Engineer: An arginine on a strand of the target, ringed by acidic binder side chains, marks this site. The target is an HNH endonuclease signature motif containing protein from Escherichia coli, and the design is an 84-residue minibinder.

Target sequence: MLTQEELKRVLRYNHETGIFIWIKSVAKRIAVGDVAGNLDPAGYIRIRYKGCLYRAHTLAWLYHYGEFPCMDVDHIDCNKTNNPIANLRLATKHENAT

Starting binder: NITEEEIQEKADKNSNKITKLLGRLRKIKNKRKKRRFKRKIRKILERRFDEVFRYEKSGDASPEFADALYDQYEDLLEELVEIQ

Modelled complex:
């Protein structure tokens, strides 16, 4: 399971901008300094690491708090790509579906 | 085994070397040579970030001290990315 320790080894998260930057070349096309993530079909930023797909807001939670969230993470301003930690809160699946 | 003061001294020396490399990079006109040299500096920074990670994991650097070292190297990385 991906840990905060491993995440911090490969990515740098800016808690004010919500942006992840690669600090390790984890794949042939990834350079140190590249902005991590791509837009997924649902409108979230998605980051691929070691064959797994992670949503950036979930990784932001892990990076900042040290554990994966115990429930879905919601965007306070309803902007799915705005991932500063201050814009993220825990929410039930019902809240996210609305 | 290594004090935070000693770690900072090494980080400052490493940063000075990278700053000199960035100055050399700015002077390279051949695009292929510039891209190759830029890649060399990215690999150096990758090693520097890995060293900070290891100091924090070993307990030689507190989380706060390690975060400052990450910031120091990240500033240089931002300079690198802005070149070309």
């Amino acid at each position: 399971m991906l840990t905060q320790e491993e995440l911090k080894r490969v990515l740098r998260y800016n808690h004010e901008t919500g942006i992840f930057i690669w600090i390790k070349s984890v794949a042939k096309r990834i350079a140190v300094g590249d902005v991590a993530g791509n837009l997924d079909p649902a409108g979230y930023i998605r980051i691929r690491y070691k064959g797994c797909l992670y949503r950036a807001h979930t990784l932001a939670w892990l990076y900042h708090y040290g554990e994966f969230p115990c429930m879905d993470v919601d965007h306070i301003d309803c902007n799915k790509t705005n991932n500063p930690i201050a814009n993220l809160r825990l929410a039930t699946k019902h809240e996210n579906a609305t | 085994n290594i004090t935070e003061e000693e770690i900072q001294e090494k980080a400052d020396k490493n940063s000075n070397k990278i700053t000199k490399l960035l100055g050399r990079l700015r002077k390279i006109k051949n695009k292929r040579k510039k891209r190759r040299f830029k890649r060399k500096i990215r690999k150096i920074l990758e090693r520097r970030f890995d060293e900070v990670f290891r100091y924090e994991k070993s307990g030689d650097a507190s989380p706060e001290f390690a975060d400052a070292l990450y910031d120091q190297y990240e500033d240089l990385l931002e300079e690198l990315v802005e070149i070309q």

Analyst: That is the target's Arg12. All structures and outcomes here come from computational prediction, with nothing measured in a lab.

Engineer: What does p.Arg42Trp do in the binder's second helix?

Analyst: It is predicted to be deleterious. Arg42 rests against the target's Ala31 and hydrogen-bonds to its Val32 backbone, while the variant has no reliable placement. A rigid ring probably cannot reach into that loop as arginine does.

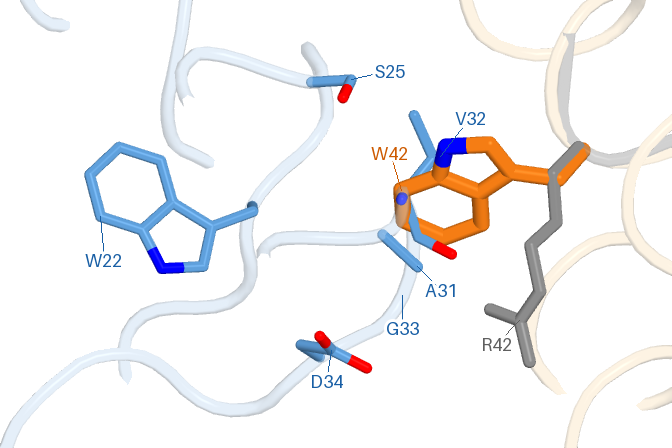
The p.Arg42Trp variant is overlaid on the earlier pose, with the old side chain gray, the new one orange, and target residues including Ala31 and Val32 blue. Throughout, dashed lines are the polar contacts of just the one model drawn; the text counts only contacts that most of the models share.

Engineer: And p.Glu46Arg, one turn along?

Analyst: The predicted effect is negative. Glu46 lies against target Lys24 and Val32 and hydrogen-bonds to the Ser25 backbone. Arginine leaves the docking uncertain, perhaps because it brings positive charge beside that lysine.

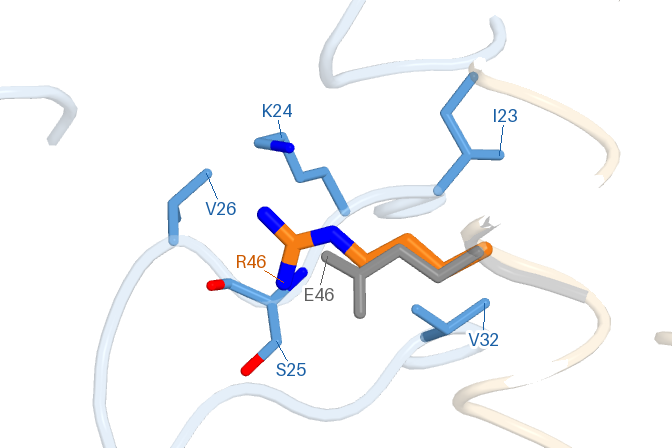
The p.Glu46Arg variant is overlaid on the earlier pose near target Lys24, Ser25 and Val32.

Engineer: What about p.Phe53Lys, on the same helix?

Analyst: This variant is expected to be a weaker binder. Phe53 leans on target Glu5 and Arg9, and no dependable complex emerges with lysine. The flat ring may cover the hydrocarbon parts of those side chains better.

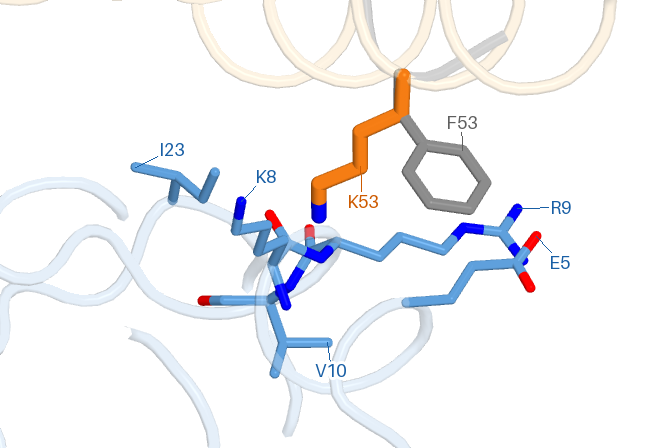
The p.Phe53Lys variant is superimposed on the earlier pose beside target Glu5 and Arg9.

Engineer: How does p.Asp50Glu fare?

Analyst: It is predicted to be beneficial, making this the best design so far. This second-helix position keeps its salt bridge to target Arg9 and adds one to Lys24, plausibly because glutamate reaches farther. The binder's Tyr70 also gains contact with target Ile23.

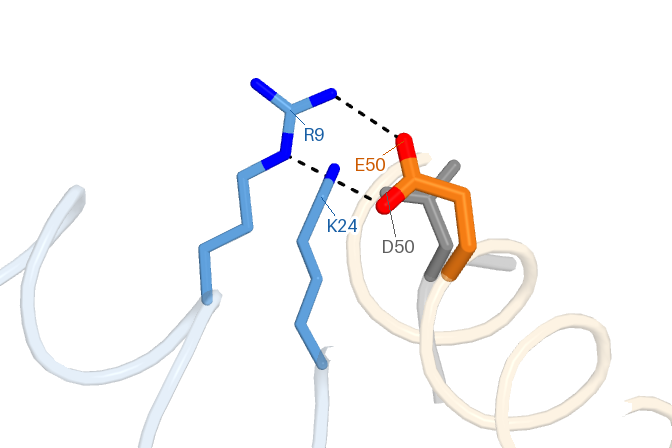
The p.Asp50Glu mutation is shown with target Arg9 and Lys24.

Engineer: On that background, what does p.Phe53Met do?

Analyst: It is expected to hurt badly. Without the ring against target Glu5 and Arg9, the binder cannot be placed with confidence. Methionine is hydrophobic too, which suggests that shape matters here.

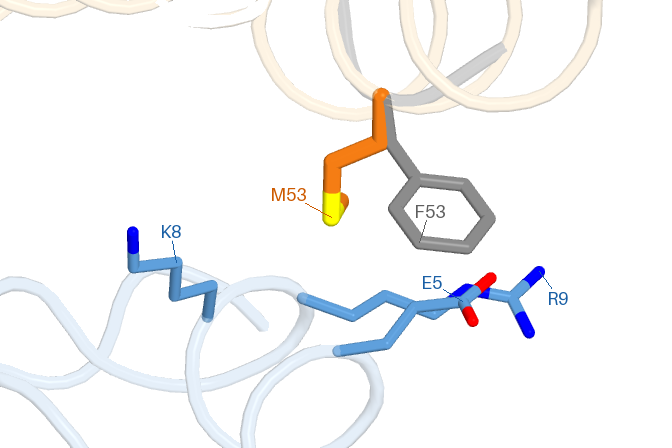
The p.Phe53Met variant is laid onto the earlier pose by target Glu5, Lys8 and Arg9.

Engineer: And p.Glu74Thr, in the third helix?

Analyst: The predicted effect is positive, and the mutation is kept. Glu74 contacts target Arg12 and Ile21, forming a salt bridge with the arginine, whereas threonine only grazes both. Those losses don't explain the gain, though less crowding of negative charge on the binder might.

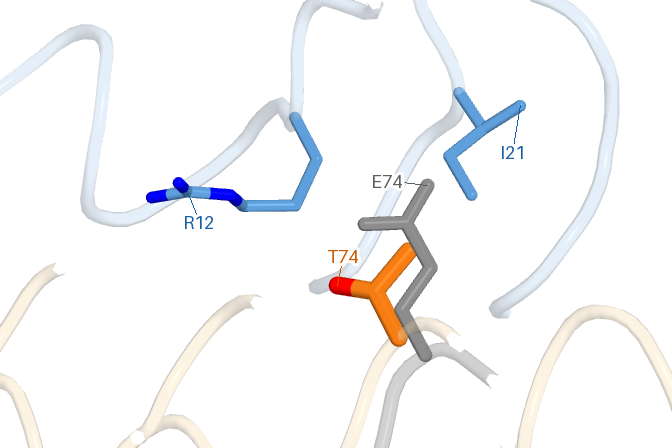
The p.Glu74Thr mutation appears beside target Arg12 and Ile21.

Engineer: What happens with p.Phe53Tyr?

Analyst: It is predicted to be neutral, so phenylalanine stays. Tyrosine preserves the packing against target Glu5 and Arg9, although binder Asp67 loses its salt bridge to target Arg12. Taken with lysine and methionine, this points to a preference for an aromatic ring.

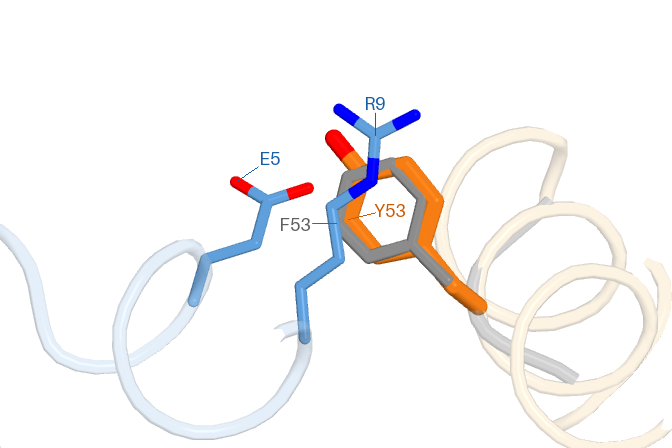
The p.Phe53Tyr mutation is drawn with target Glu5 and Arg9.

Engineer: How about p.Arg42His?

Analyst: The predicted effect is strongly negative. Arginine's contacts with target Ala31 and Val32 give way to an uncertain docking. Like tryptophan, histidine may lack the flexible reach needed for the backbone hydrogen bond.

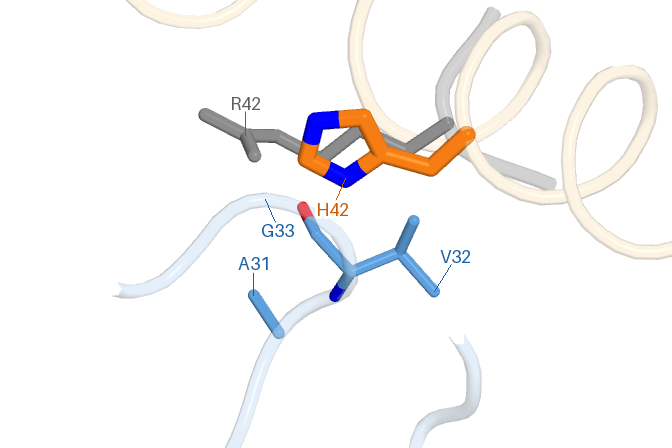
The p.Arg42His mutation is shown near target Ala31, Val32 and Gly33.

Engineer: What does p.Glu64Ala do?

Analyst: It is expected to make little difference and is not kept. Neither side chain at this third-helix position is in steady contact with the target.

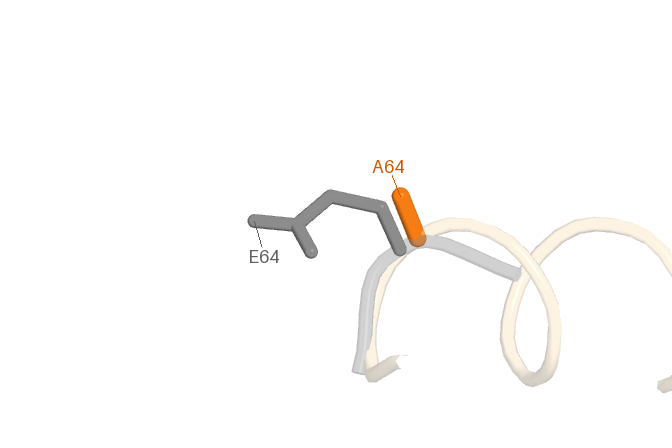
The p.Glu64Ala mutation is shown with no target residue near enough to draw.

Engineer: And p.Glu46Gln?

Analyst: That is expected to be a much weaker binder. Glutamine still meets target Lys24 and Val32 and hydrogen-bonds to the Ser25 backbone, so the contacts don't explain it. Both glutamine and arginine remove a negative charge near that lysine, which may be what counts.

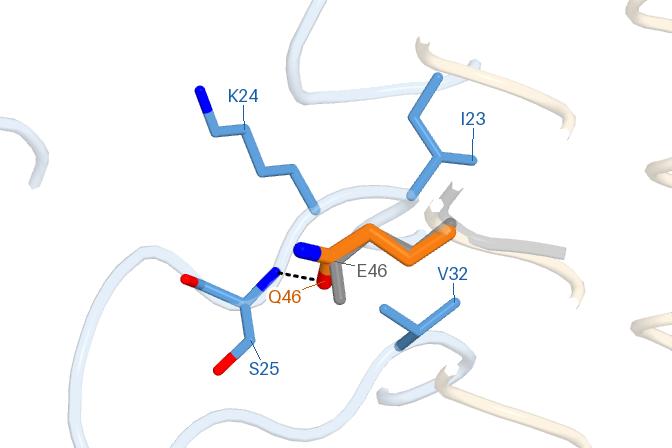
The p.Glu46Gln mutation appears with target Lys24, Ser25 and Val32.

Engineer: What comes of p.Tyr70Ile, in the third helix?

Analyst: It is predicted to be highly deleterious. Tyr70 lies across target Arg12 and Ile23, and the variant finds no trustworthy pose. A shorter, branched side chain probably cannot span that surface.

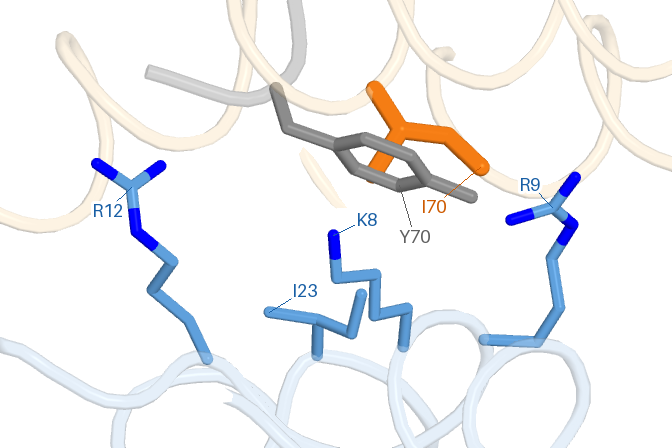
The p.Tyr70Ile mutation is drawn near target Arg12 and Ile23.

Engineer: And p.Lys57Glu, in the second helix?

Analyst: It is expected to hurt considerably. Lys57 forms a salt bridge with target Glu5, while glutamate holds no lasting contact. The reversal likely turns attraction into repulsion.

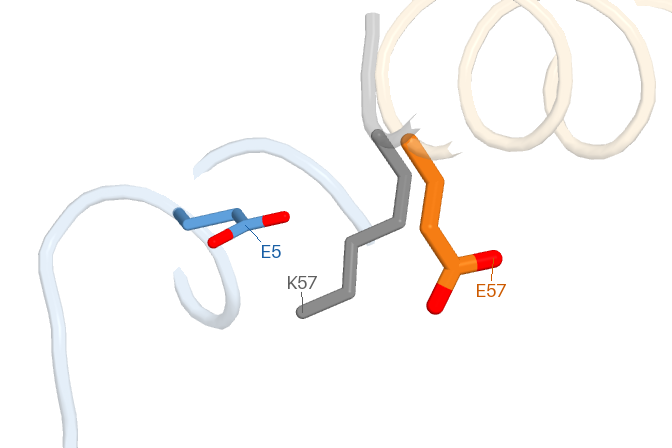
The p.Lys57Glu mutation is shown with target Glu5.

Engineer: How does p.Phe49Leu fare on that helix?

Analyst: The predicted effect is sharply negative. Leucine sits against target Ile23 just as phenylalanine does, and binder Thr74 gains packing against target Ile21. The contacts offer no clear cause, though the larger ring may fill the space better.

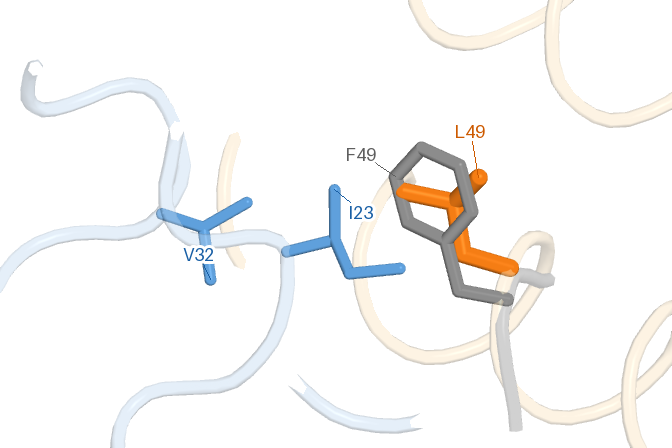
The p.Phe49Leu mutation appears beside target Ile23 and Val32.

Engineer: What about p.Asp75Ser?

Analyst: It is expected to help greatly, and it joins Glu50 and Thr74 in the best design so far. Neither aspartate nor serine steadily touches the target, so direct contacts can't account for it. One possibility is reduced repulsion within the binder's acidic third helix.

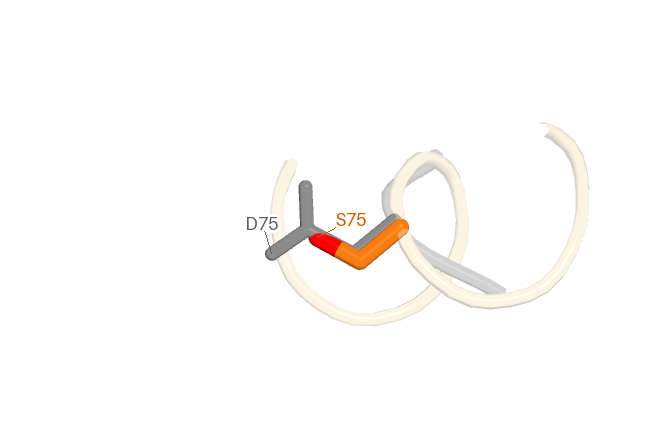
The p.Asp75Ser mutation is shown with no target residue close enough to include.

Engineer: And p.Lys57Tyr?

Analyst: This is predicted to be strongly deleterious. The salt bridge to target Glu5 gives way to a glancing touch. Since an uncharged replacement also fares badly, the positive charge itself seems valuable.

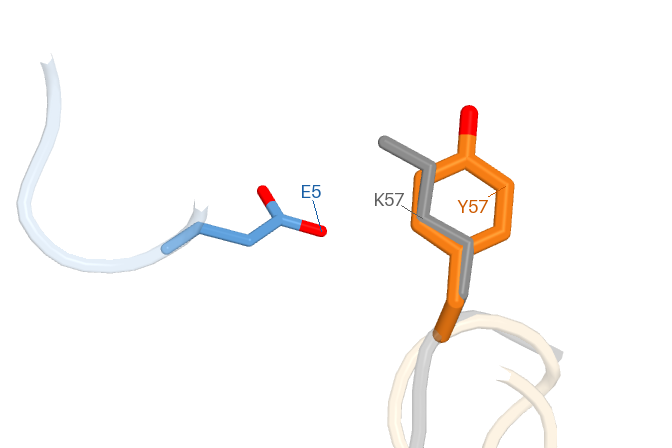
The p.Lys57Tyr mutation is drawn with target Glu5.

Engineer: What does p.Val81Pro do, late in the third helix?

Analyst: The variant is expected to be a weaker binder. Valine's contact with target Gly33 disappears, although binder Arg42 gains packing against target Val32. Proline lacks a backbone amide hydrogen and may distort the helix.

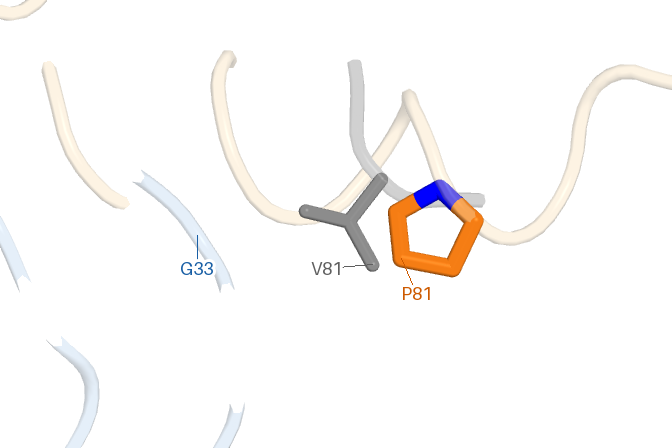
The p.Val81Pro mutation appears near target Gly33.

Engineer: And p.Asp71Asn, on the same helix?

Analyst: It is predicted to be neutral, and aspartate stays. The salt bridge to target Arg12 becomes a hydrogen bond, so a polar partner may be enough here.

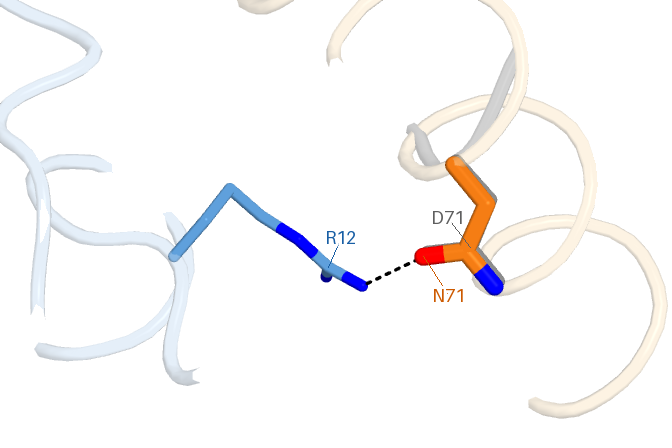
The p.Asp71Asn mutation is shown with target Arg12.

Engineer: Which design comes out best overall?

Analyst: The one carrying p.Asp50Glu + p.Glu74Thr + p.Asp75Ser. It is expected to be a much stronger binder than the starting design, and its interface is confidently predicted.

Final sequence: NITEEEIQEKADKNSNKITKLLGRLRKIKNKRKKRRFKRKIRKILERRFEEVFRYEKSGDASPEFADALYDQYTSLLEELVEIQ

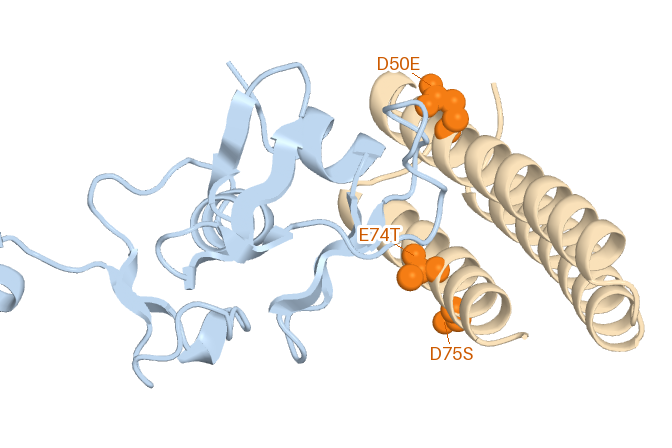
The final complex shows the target in pale blue and the binder in pale orange, with side chains changed from the start as orange spheres.

Engineer: So what does this target want from a binder?

Analyst: On the binder's second helix, the predictions favor arginine at 42 for the target's Val32 backbone, glutamate at 46 near its Lys24 and Ser25, glutamate at 50 between its Arg9 and Lys24, and lysine at 57 opposite its Glu5. They also favor phenylalanine at 49 against target Ile23, and phenylalanine or tyrosine at 53 over target Glu5 and Arg9.

On the third helix, they favor tyrosine at 70 across target Arg12 and Ile23, with aspartate or asparagine at 71 as a partner for that arginine. Binder Asp67 also pairs with it, and binder Leu77 and Val81 cover the target loop around Gly33, though positions 67 and 77 are untested. Small, uncharged polar residues are preferred to the original acids at 74 and 75.

The predictions argue against rings at binder position 42, losing the charge at 46 or 57, non-aromatic replacements at 49, 53 or 70, and proline at 81.